Biochemist: The target is an L,D-TPase catalytic domain-containing protein from an unclassified Candidatus Omnitrophota bacterium, possibly just one domain of it: MRRSNNLLSDKLTLGEKLKISTYKLSIVIDKSQNTLILKGNEELLKTYTVSTGSNNSTPVGVFKITDKLIHPTWYKPDGKVIPYGSPENLLGTRWMGLTKEGYGIHGTLKPEKLGQQITDGCIRMRNEEVEELYGIITPGTEVTIVD

The starting design is a 77-residue minibinder: QPKIRLFTFHFPDGKTRTVRFPVVKSAFPQEVTFSYKGKEITLIVDEKEGTATVIVDGKTYTKPLEGDDYDYNIKIQ

This is the structural model for those sequences.
Amino acid sequence: MRRSNNLLSDKLTLGEKLKISTYKLSIVIDKSQNTLILKGNEELLKTYTVSTGSNNSTPVGVFKITDKLIHPTWYKPDGKVIPYGSPENLLGTRWMGLTKEGYGIHGTLKPEKLGQQITDGCIRMRNEEVEELYGIITPGTEVTIVD
Amino acid sequence: QPKIRLFTFHFPDGKTRTVRFPVVKSAFPQEVTFSYKGKEITLIVDEKEGTATVIVDGKTYTKPLEGDDYDYNIKIQ
């Protein structure tokens, strides 16, 4: 990486993604800074601006990535099923679930609102950035959420 | 409420995993990837082409979408 622990970094190249895919990867989500930190072999690789739960509601703890979805359908708690492509589907282009049921890392239709504690508890990020993570993160990847 | 297709994966230990996809009129394939005992499994449902594709151990298995319930027997090596 040409840049060290900067809050903003260039999009990862194909060569960087291939090299990183050989690393032991983990994610740290810092609620106080609304930042997702991608780590590999114990080193910071890239940071991403995210939104987390309102009233500090995103759970603190150690979790793992479960399911990864492309073009996710949103199964709402009220029983409504919102398909991908609907303007009502707030998940964006990707979903990566956590071992805390009902929580995940996903995209957004409103990237201008990122960087705030405004969600229902899920971690929201830019579509192009969650697509980048999706391409390198595997099920079982550790996700640590801190205050 | 759309109809739901159920994709059930059967493992040698008698455990199962069921994935749900809505039957939607969409140009966009739906995809899920998950892991079971170190084996990564990808399911792609393409309503436009009418196919369900499973990728496991680098091998691809495609069959037509001809109903609501699908069963796959997965070997764990």
């Amino acid at each position: 990486m040409r840049r060290s622990n900067n809050l903003l970094s260039d999009k990862l190249t194909l060569g960087e993604k291939l090299k990183i895919s050989t690393y032991k990867l983990s994610i740290v989500i810092d609620k106080s800074q609304n930042t997702l930190i991608l780590k590999g072999n114990e080193e910071l690789l890239k940071t991403y601006t995210v939104s987390t739960g309102s009233n500090n509601s995103t759970p603190v703890g150690v979790f793992k990535i479960t399911d990864k979805l492309i073009h996710p359908t949103w199964y709402k708690p009220d029983g409504k099923v919102i398909p991908y492509g609907s303007p009502e589907n707030l998940l964006g282009t990707r979903w990566m679930g956590l071992t805390k049921e009902g929580y995940g890392i996903h995209g957004t239709l409103k990237p201008e609102k990122l960087g705030q504690q405004i969600t229902d508890g899920c971690i929201r990020m830019r579509n192009e950035e969650v697509e980048e993570l999706y391409g390198i993160i595997t099920p079982g990847t550790e996700v640590t959420i801190v205050d | 409420q759309p109809k739901i297709r159920l994709f059930t994966f059967h493992f040698p230990d008698g455990k199962t995993r069921t994935v749900r996809f809505p039957v939607v009129k969409s140009a966009f394939p739906q995809e899920v990837t998950f892991s079971y005992k170190g084996k990564e499994i990808t399911l792609i449902v393409d309503e436009k082409e009418g196919t369900a594709t499973v990728i496991v151990d680098g091998k691809t298995y495609t069959k037509p979408l001809e109903g609501d319930d699908y069963d796959y027997n997965i070997k764990i090596q």

Where do they meet?

Structural biologist: The binder's third strand pairs with the target strand carrying K68 and I70. Nearby binder loops and the second strand cover target H71, T73, Y75, V81, P83 and Y84, while binder R17 forms a salt bridge with target D67. All structures and binding effects here are computed from models, not measured.

Biochemist: With the starting design as incumbent, does mutating the binder to give F28P make it hold the target more tightly?

Structural biologist: The prediction says yes, and it becomes the incumbent. Proline packs against target H71 and Y84, as phenylalanine does. Binder Q1 gains contact with target K80 and shifts its hydrogen bond from the backbone of G79 to that of V81. Proline restricts backbone motion, so it may help preshape this loop.

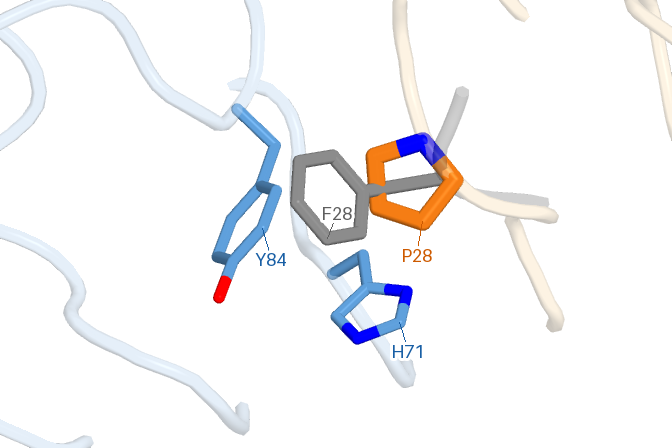
F28P beside target H71 and Y84, with the old side chain gray, the new one orange and target residues blue. In every panel, a dashed line is a polar contact in that particular model; some don't hold up in repeat predictions, and the text doesn't count them.

Biochemist: Would E31D, in the third strand, be worth keeping?

Structural biologist: No, predicted binding falls sharply, and the candidate cannot be placed reliably. Binder E31 pairs backbones with target I70 and rests against it. Aspartate keeps the charge but is shorter and less suited to strands, which may undermine both roles.

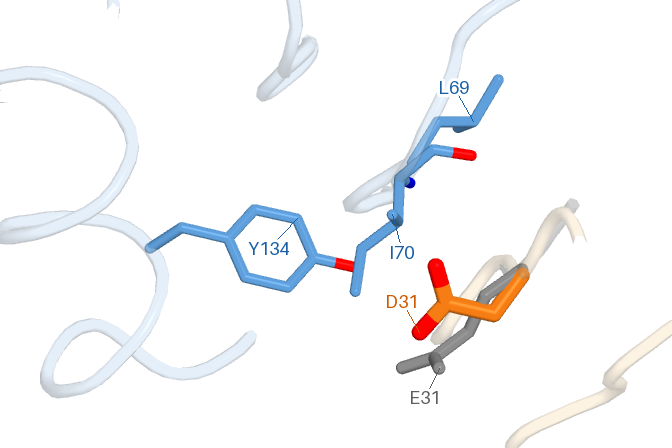
E31D overlaid on the earlier pose, near target L69, I70 and Y134.

Biochemist: Is Q30N+V32A harmful or helpful to the complex?

Structural biologist: Harmful, in the model. Position 30 loses its hydrogen bond to target T73, and position 32 goes from packing on target L69 to merely brushing it and K68. Alanine offers less nonpolar surface and weaker strand preference than valine, though either mutation could be responsible.

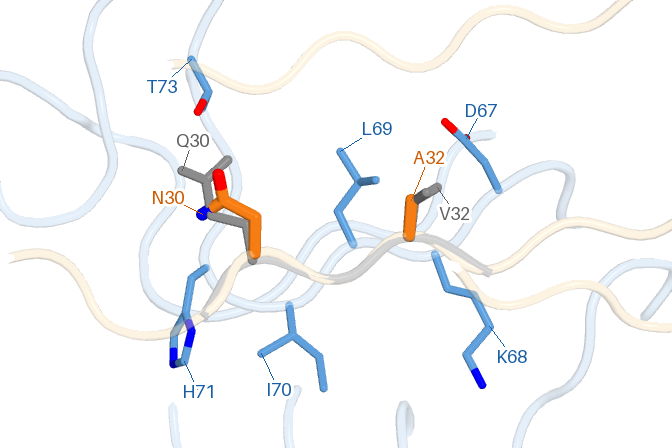
Q30N+V32A with target D67, K68, L69, I70, H71 and T73.

Biochemist: How does F34Y compare with the incumbent?

Structural biologist: It is predicted to bind more weakly. Either ring lies against target D67, and binder Q30 even gains a hydrogen bond to the target's H71 backbone. The contacts don't explain the decline.

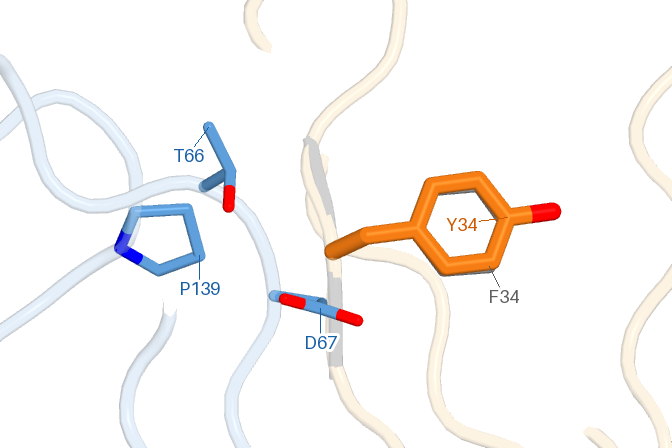
F34Y near target T66, D67 and P139.

Biochemist: Does P29V tighten the grip?

Structural biologist: Seemingly not; the modelled grip loosens greatly. This loop position keeps its backbone hydrogen bond to target H71, and binder E31 gains a bond to target Y134. However, binder Q1 leaves target K80, and binder Q30 loses its bond to target T73. Proline probably sets the loop's shape in a way valine cannot.

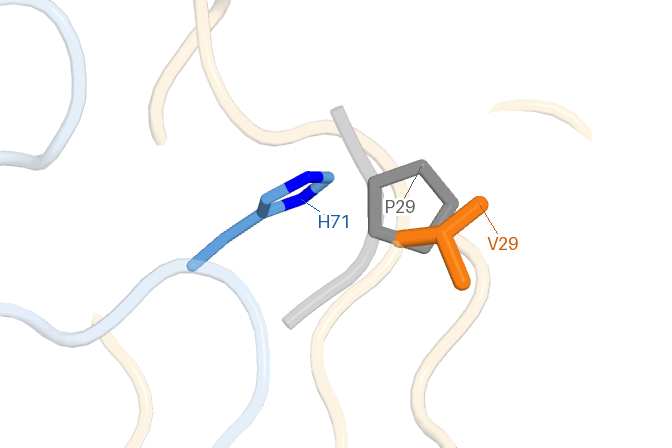
P29V beside target H71.

Biochemist: If E31Q were adopted, would binding benefit?

Structural biologist: No, computed binding drops steeply, with no dependable pose. Glutamine has the length to lie against target I70 as glutamate does, but is neutral. That suggests the charge matters as well.

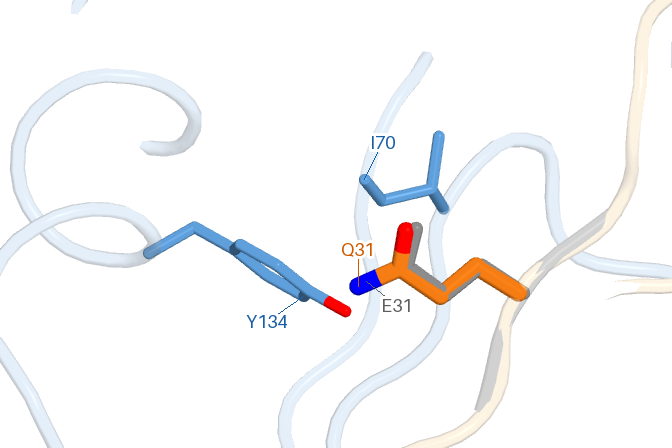
E31Q on the earlier pose, with target I70 and Y134.

Biochemist: Does E31M help or harm?

Structural biologist: It is predicted to do great harm, and the placement is again uncertain. Methionine could in principle keep the backbone pairing and cover target I70, so nonpolar contact alone appears unable to replace the carboxylate.

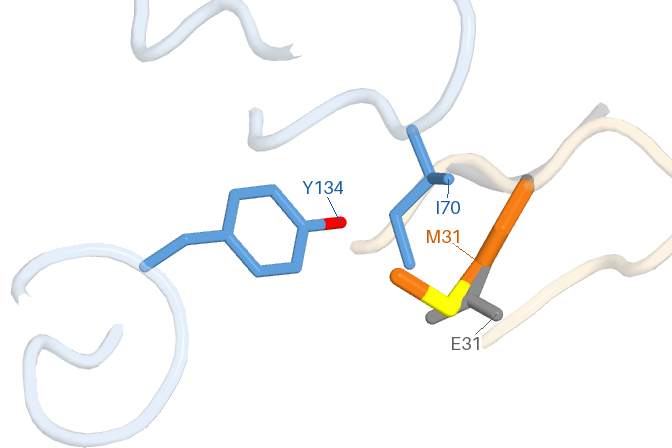
E31M superimposed on the earlier pose, by target I70 and Y134.

Biochemist: Describe how Q1M+E31R binds relative to the incumbent.

Structural biologist: Far more weakly, by prediction, and without a trustworthy pose. In the incumbent, Q1 touches target K80 and V81 and bonds to the V81 backbone. Methionine removes its polar amide, while arginine reverses the charge beside target I70. The other results at 31 make E31R the likelier cause.

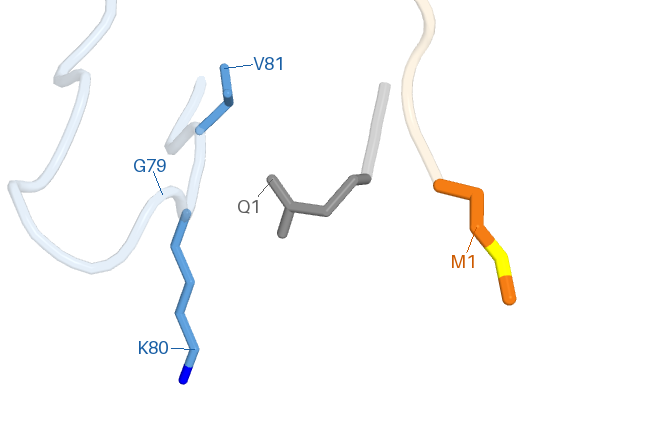
Q1M laid onto the earlier pose, near target G79, K80 and V81.

Biochemist: Does Q1S+R17E+Q30Y hold on more tightly?

Structural biologist: Seemingly not; predicted binding is much weaker and the arrangement unresolved. Serine shortens the residue reaching target V81, and tyrosine adds bulk near target T73. R17E replaces the salt bridge partner of target D67 with a like charge. Repulsion is plausible, but the effects can't be separated.

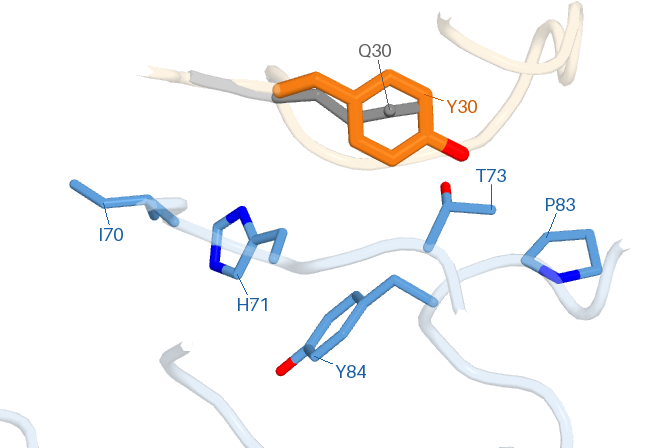
Q30Y on the earlier pose, among target I70, H71, T73, P83 and Y84.

Biochemist: Would I4M+T33I+E66D be worth keeping?

Structural biologist: Yes, predicted binding improves, and all three pass into the new incumbent. M4, in the first strand, still packs on target V81. I33 keeps the backbone pairing with target K68 and the contact with P139, a nonpolar ring that may suit isoleucine better than threonine. Binder position 66 makes no lasting target contact either way.

Elsewhere, binder P22 gains target P83, while binder Q30 and E31 gain hydrogen bonds to the target's H71 backbone and Y134, respectively. No single mutation can take the credit.

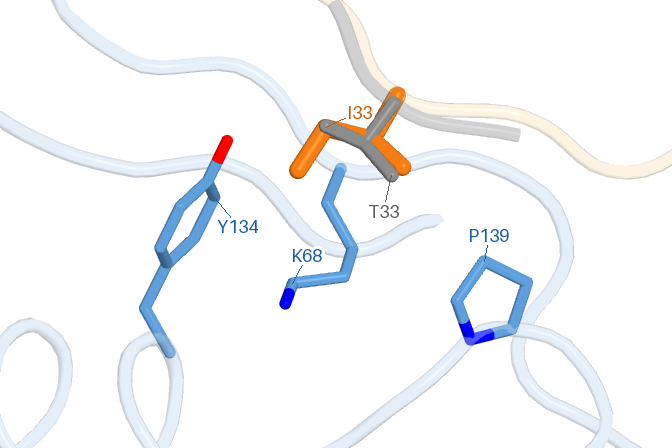
T33I with target K68, Y134 and P139.

Biochemist: Is R20Y+P28Y+S35I helpful or harmful?

Structural biologist: Very harmful, according to the model. Y20 keeps the packing and backbone bond with target Y75, Y28 still meets target H71 and Y84, and I35 makes fuller contact with target P139 than serine does. Only binder Q30's bond to the H71 backbone disappears. The contacts explain little, though losing proline's stiffness may contribute.

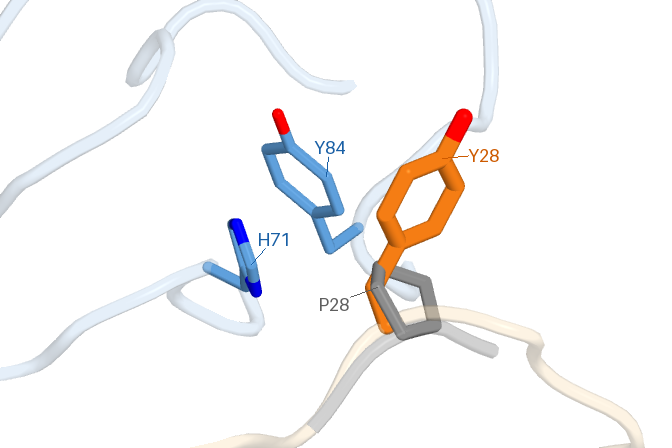
P28Y against target H71 and Y84.

Biochemist: How does F21W+E31R measure up?

Structural biologist: It is expected to bind far more weakly, with no convincing placement. Binder F21, in the second strand, only grazes target Y75, and tryptophan adds bulk there. Arginine displaces the glutamate that now engages both I70 and Y134 of the target, and it cannot accept a hydrogen bond as a carboxylate does. That may be enough, although F21W is not cleared.

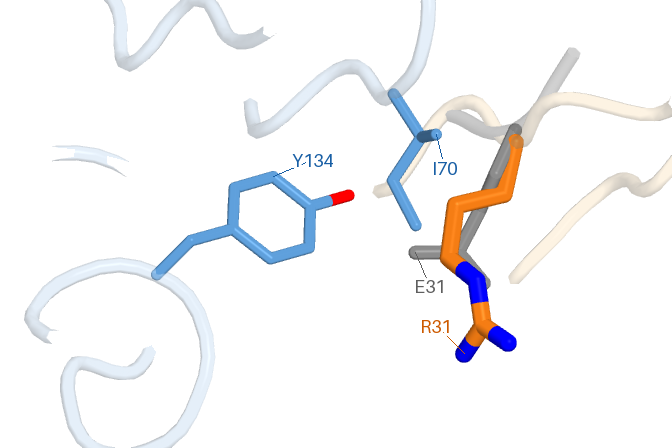
E31R overlaid on the earlier pose, beside target I70 and Y134.

Biochemist: Does R20E+F34L grip more tightly?

Structural biologist: Seemingly not; the computed grip is much looser and the pose doubtful. Arginine's long side chain lies against target Y75, and glutamate is shorter and oppositely charged. Binder F34 only skims target T66, D67 and P139, so any cost of leucine might lie within the binder's fold.

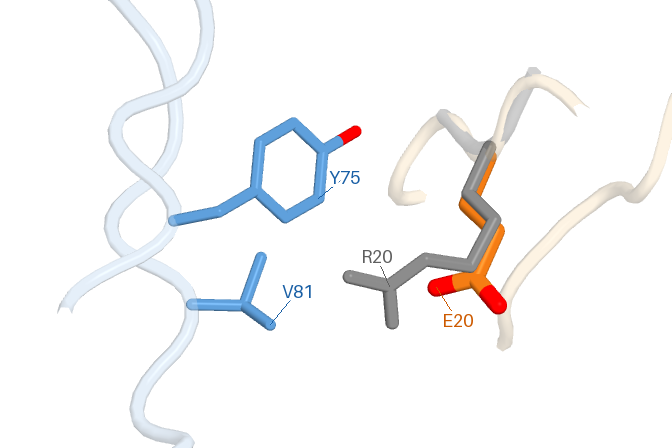
R20E placed on the earlier pose, near target Y75 and V81.

Biochemist: Is P2N+P28H+Q30R worth adopting?

Structural biologist: No, modelled binding declines heavily. N2 gives up proline's packing on target V81, and binder M4 loses V81 too. H28 keeps target H71 but not Y84, and R30 lacks glutamine's bonds to target H71 and T73. Thinner nonpolar contact and the removal of two loop prolines are plausible causes.

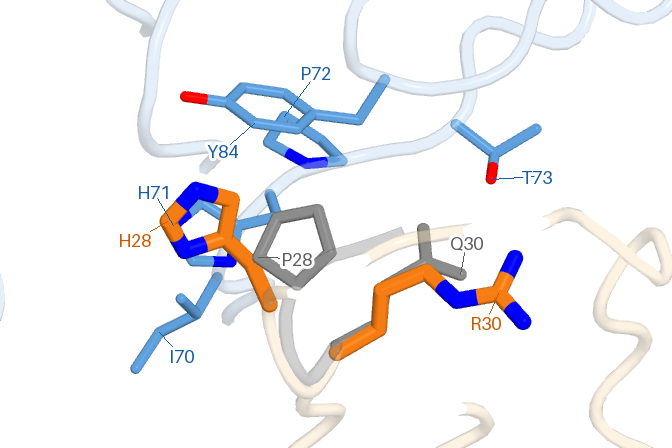
Q30R and P28H with target I70, H71, P72, T73 and Y84.

Biochemist: Does M4V+R20M harm or help the complex?

Structural biologist: The prediction shows severe harm. Valine no longer holds contact with target V81, which the longer methionine and isoleucine both reach. M20 preserves the contacts with target Y75 but has no charge. Lost reach, lost charge or both could matter.

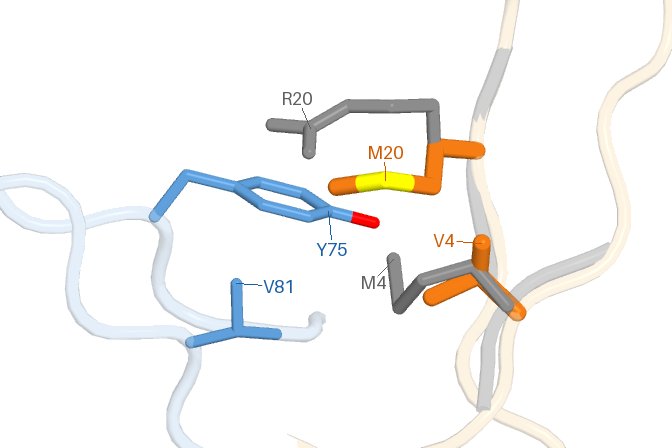
R20M and M4V near target Y75 and V81.

Biochemist: How does Q30I+E31Y+E40D compare with the incumbent?

Structural biologist: It is predicted to bind much more weakly, with no reliable pose. Isoleucine removes the polar group near target H71 and T73, and tyrosine substitutes a bulky ring for the carboxylate by target Y134. Binder E40, in the fourth strand, hardly reaches target T138 and P139, so suspicion falls mainly on position 31.

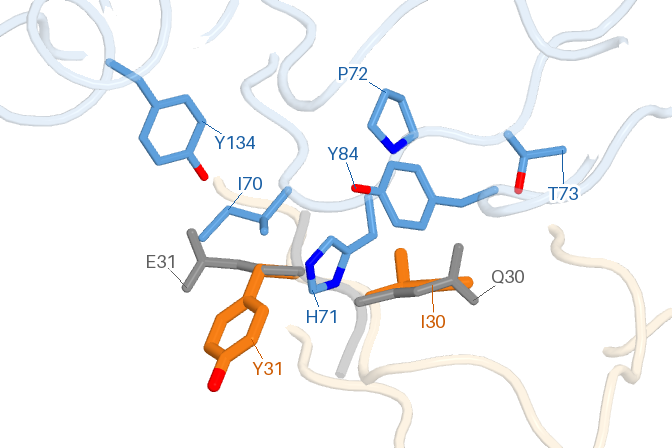
E31Y and Q30I with target I70, H71, P72, T73, Y84 and Y134.

Biochemist: Does P22L hold the target more firmly?

Structural biologist: Seemingly not; its predicted hold is far weaker. Leucine touches target T73, V81 and P83 just as proline does, but binder M4 loses V81 and binder V24 loses P83. The compact proline probably lets its neighbors settle onto this patch.

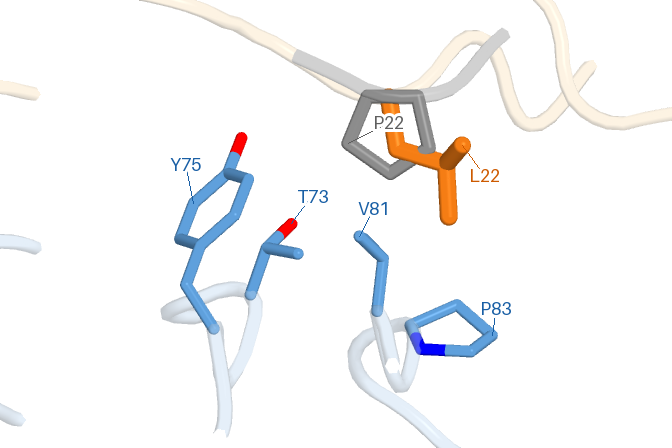
P22L among target T73, Y75, V81 and P83.

Biochemist: Would F21L+Q30T be worth keeping?

Structural biologist: Yes, computed binding improves, making this candidate the incumbent. L21 only brushes target T73 and Y75. T30 gives up glutamine's hydrogen bonds to target H71 and T73 and lightly touches I70 and H71, so those bonds appear dispensable. The contacts don't account for the gain. Threonine's liking for strands might help, but so might the change at 21.

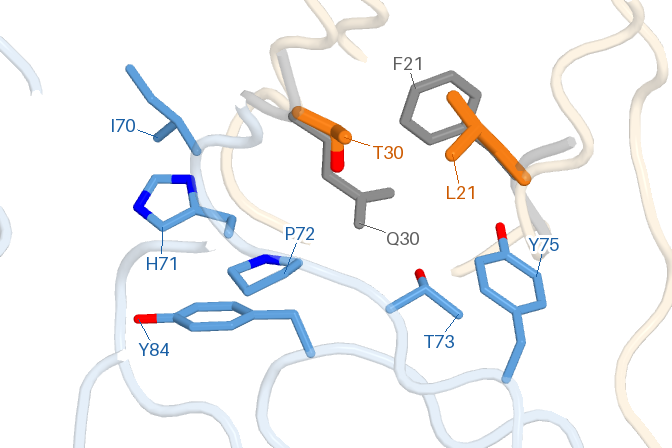
Q30T and F21L with target I70, H71, P72, T73, Y75 and Y84.

Biochemist: Is P2Y+R20W+V24Y harmful or helpful?

Structural biologist: Strongly harmful in the prediction, and the binder's position becomes uncertain. Large aromatics replace the residues resting on target V81, Y75 and P83, respectively. They may crowd a surface that the original side chains already fit, but that is conjecture without a pose.

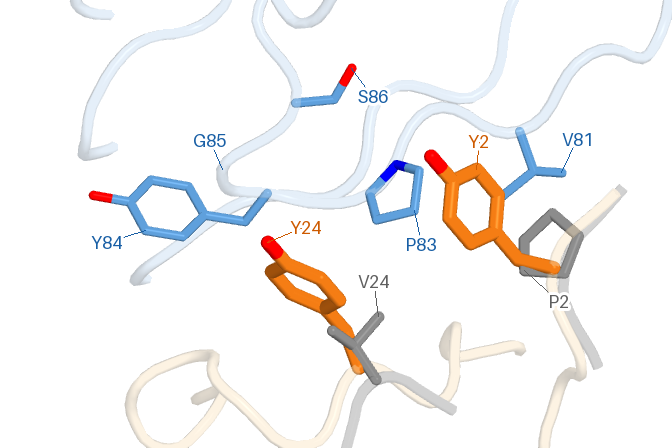
P2Y and V24Y on the earlier pose, near target V81, P83, Y84, G85 and S86.

Biochemist: Which design comes out best overall?

Structural biologist: The one carrying I4M+F21L+F28P+Q30T+T33I+E66D. It is predicted to bind far better than the start, with a confidently modelled interface: QPKMRLFTFHFPDGKTRTVRLPVVKSAPPTEVIFSYKGKEITLIVDEKEGTATVIVDGKTYTKPLDGDDYDYNIKIQ

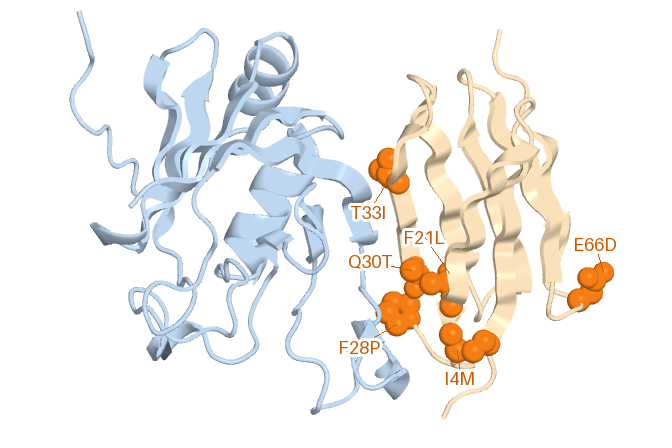
The final complex, with the target pale blue, the binder pale orange and side chains that differ from the start as orange spheres.

Biochemist: What does this target want from a binder?

Structural biologist: The predictions favor a strand that pairs through binder positions 31 and 33 with target I70 and K68. Position 31 wants glutamate, which also bonds to target Y134; aspartate, glutamine and methionine each fare far worse. Branched nonpolar V32 and I33 suit target L69 and P139, phenylalanine beats tyrosine at 34, and position 30 can do without hydrogen bonds.

They also favor prolines at 28 and 29 beside target H71, and at 22 against target T73 and P83. Binder Q1, P2, M4 and V24 complete the cover over target K80, V81 and P83. Arginines at 17 and 20 serve target D67 and Y75, though the evidence for these flanking residues comes only from combined mutations.

The models argue against replacing E31 or those prolines, and more tentatively against shortening positions 4 and 32, reversing the arginines' charge or crowding the site with large aromatics.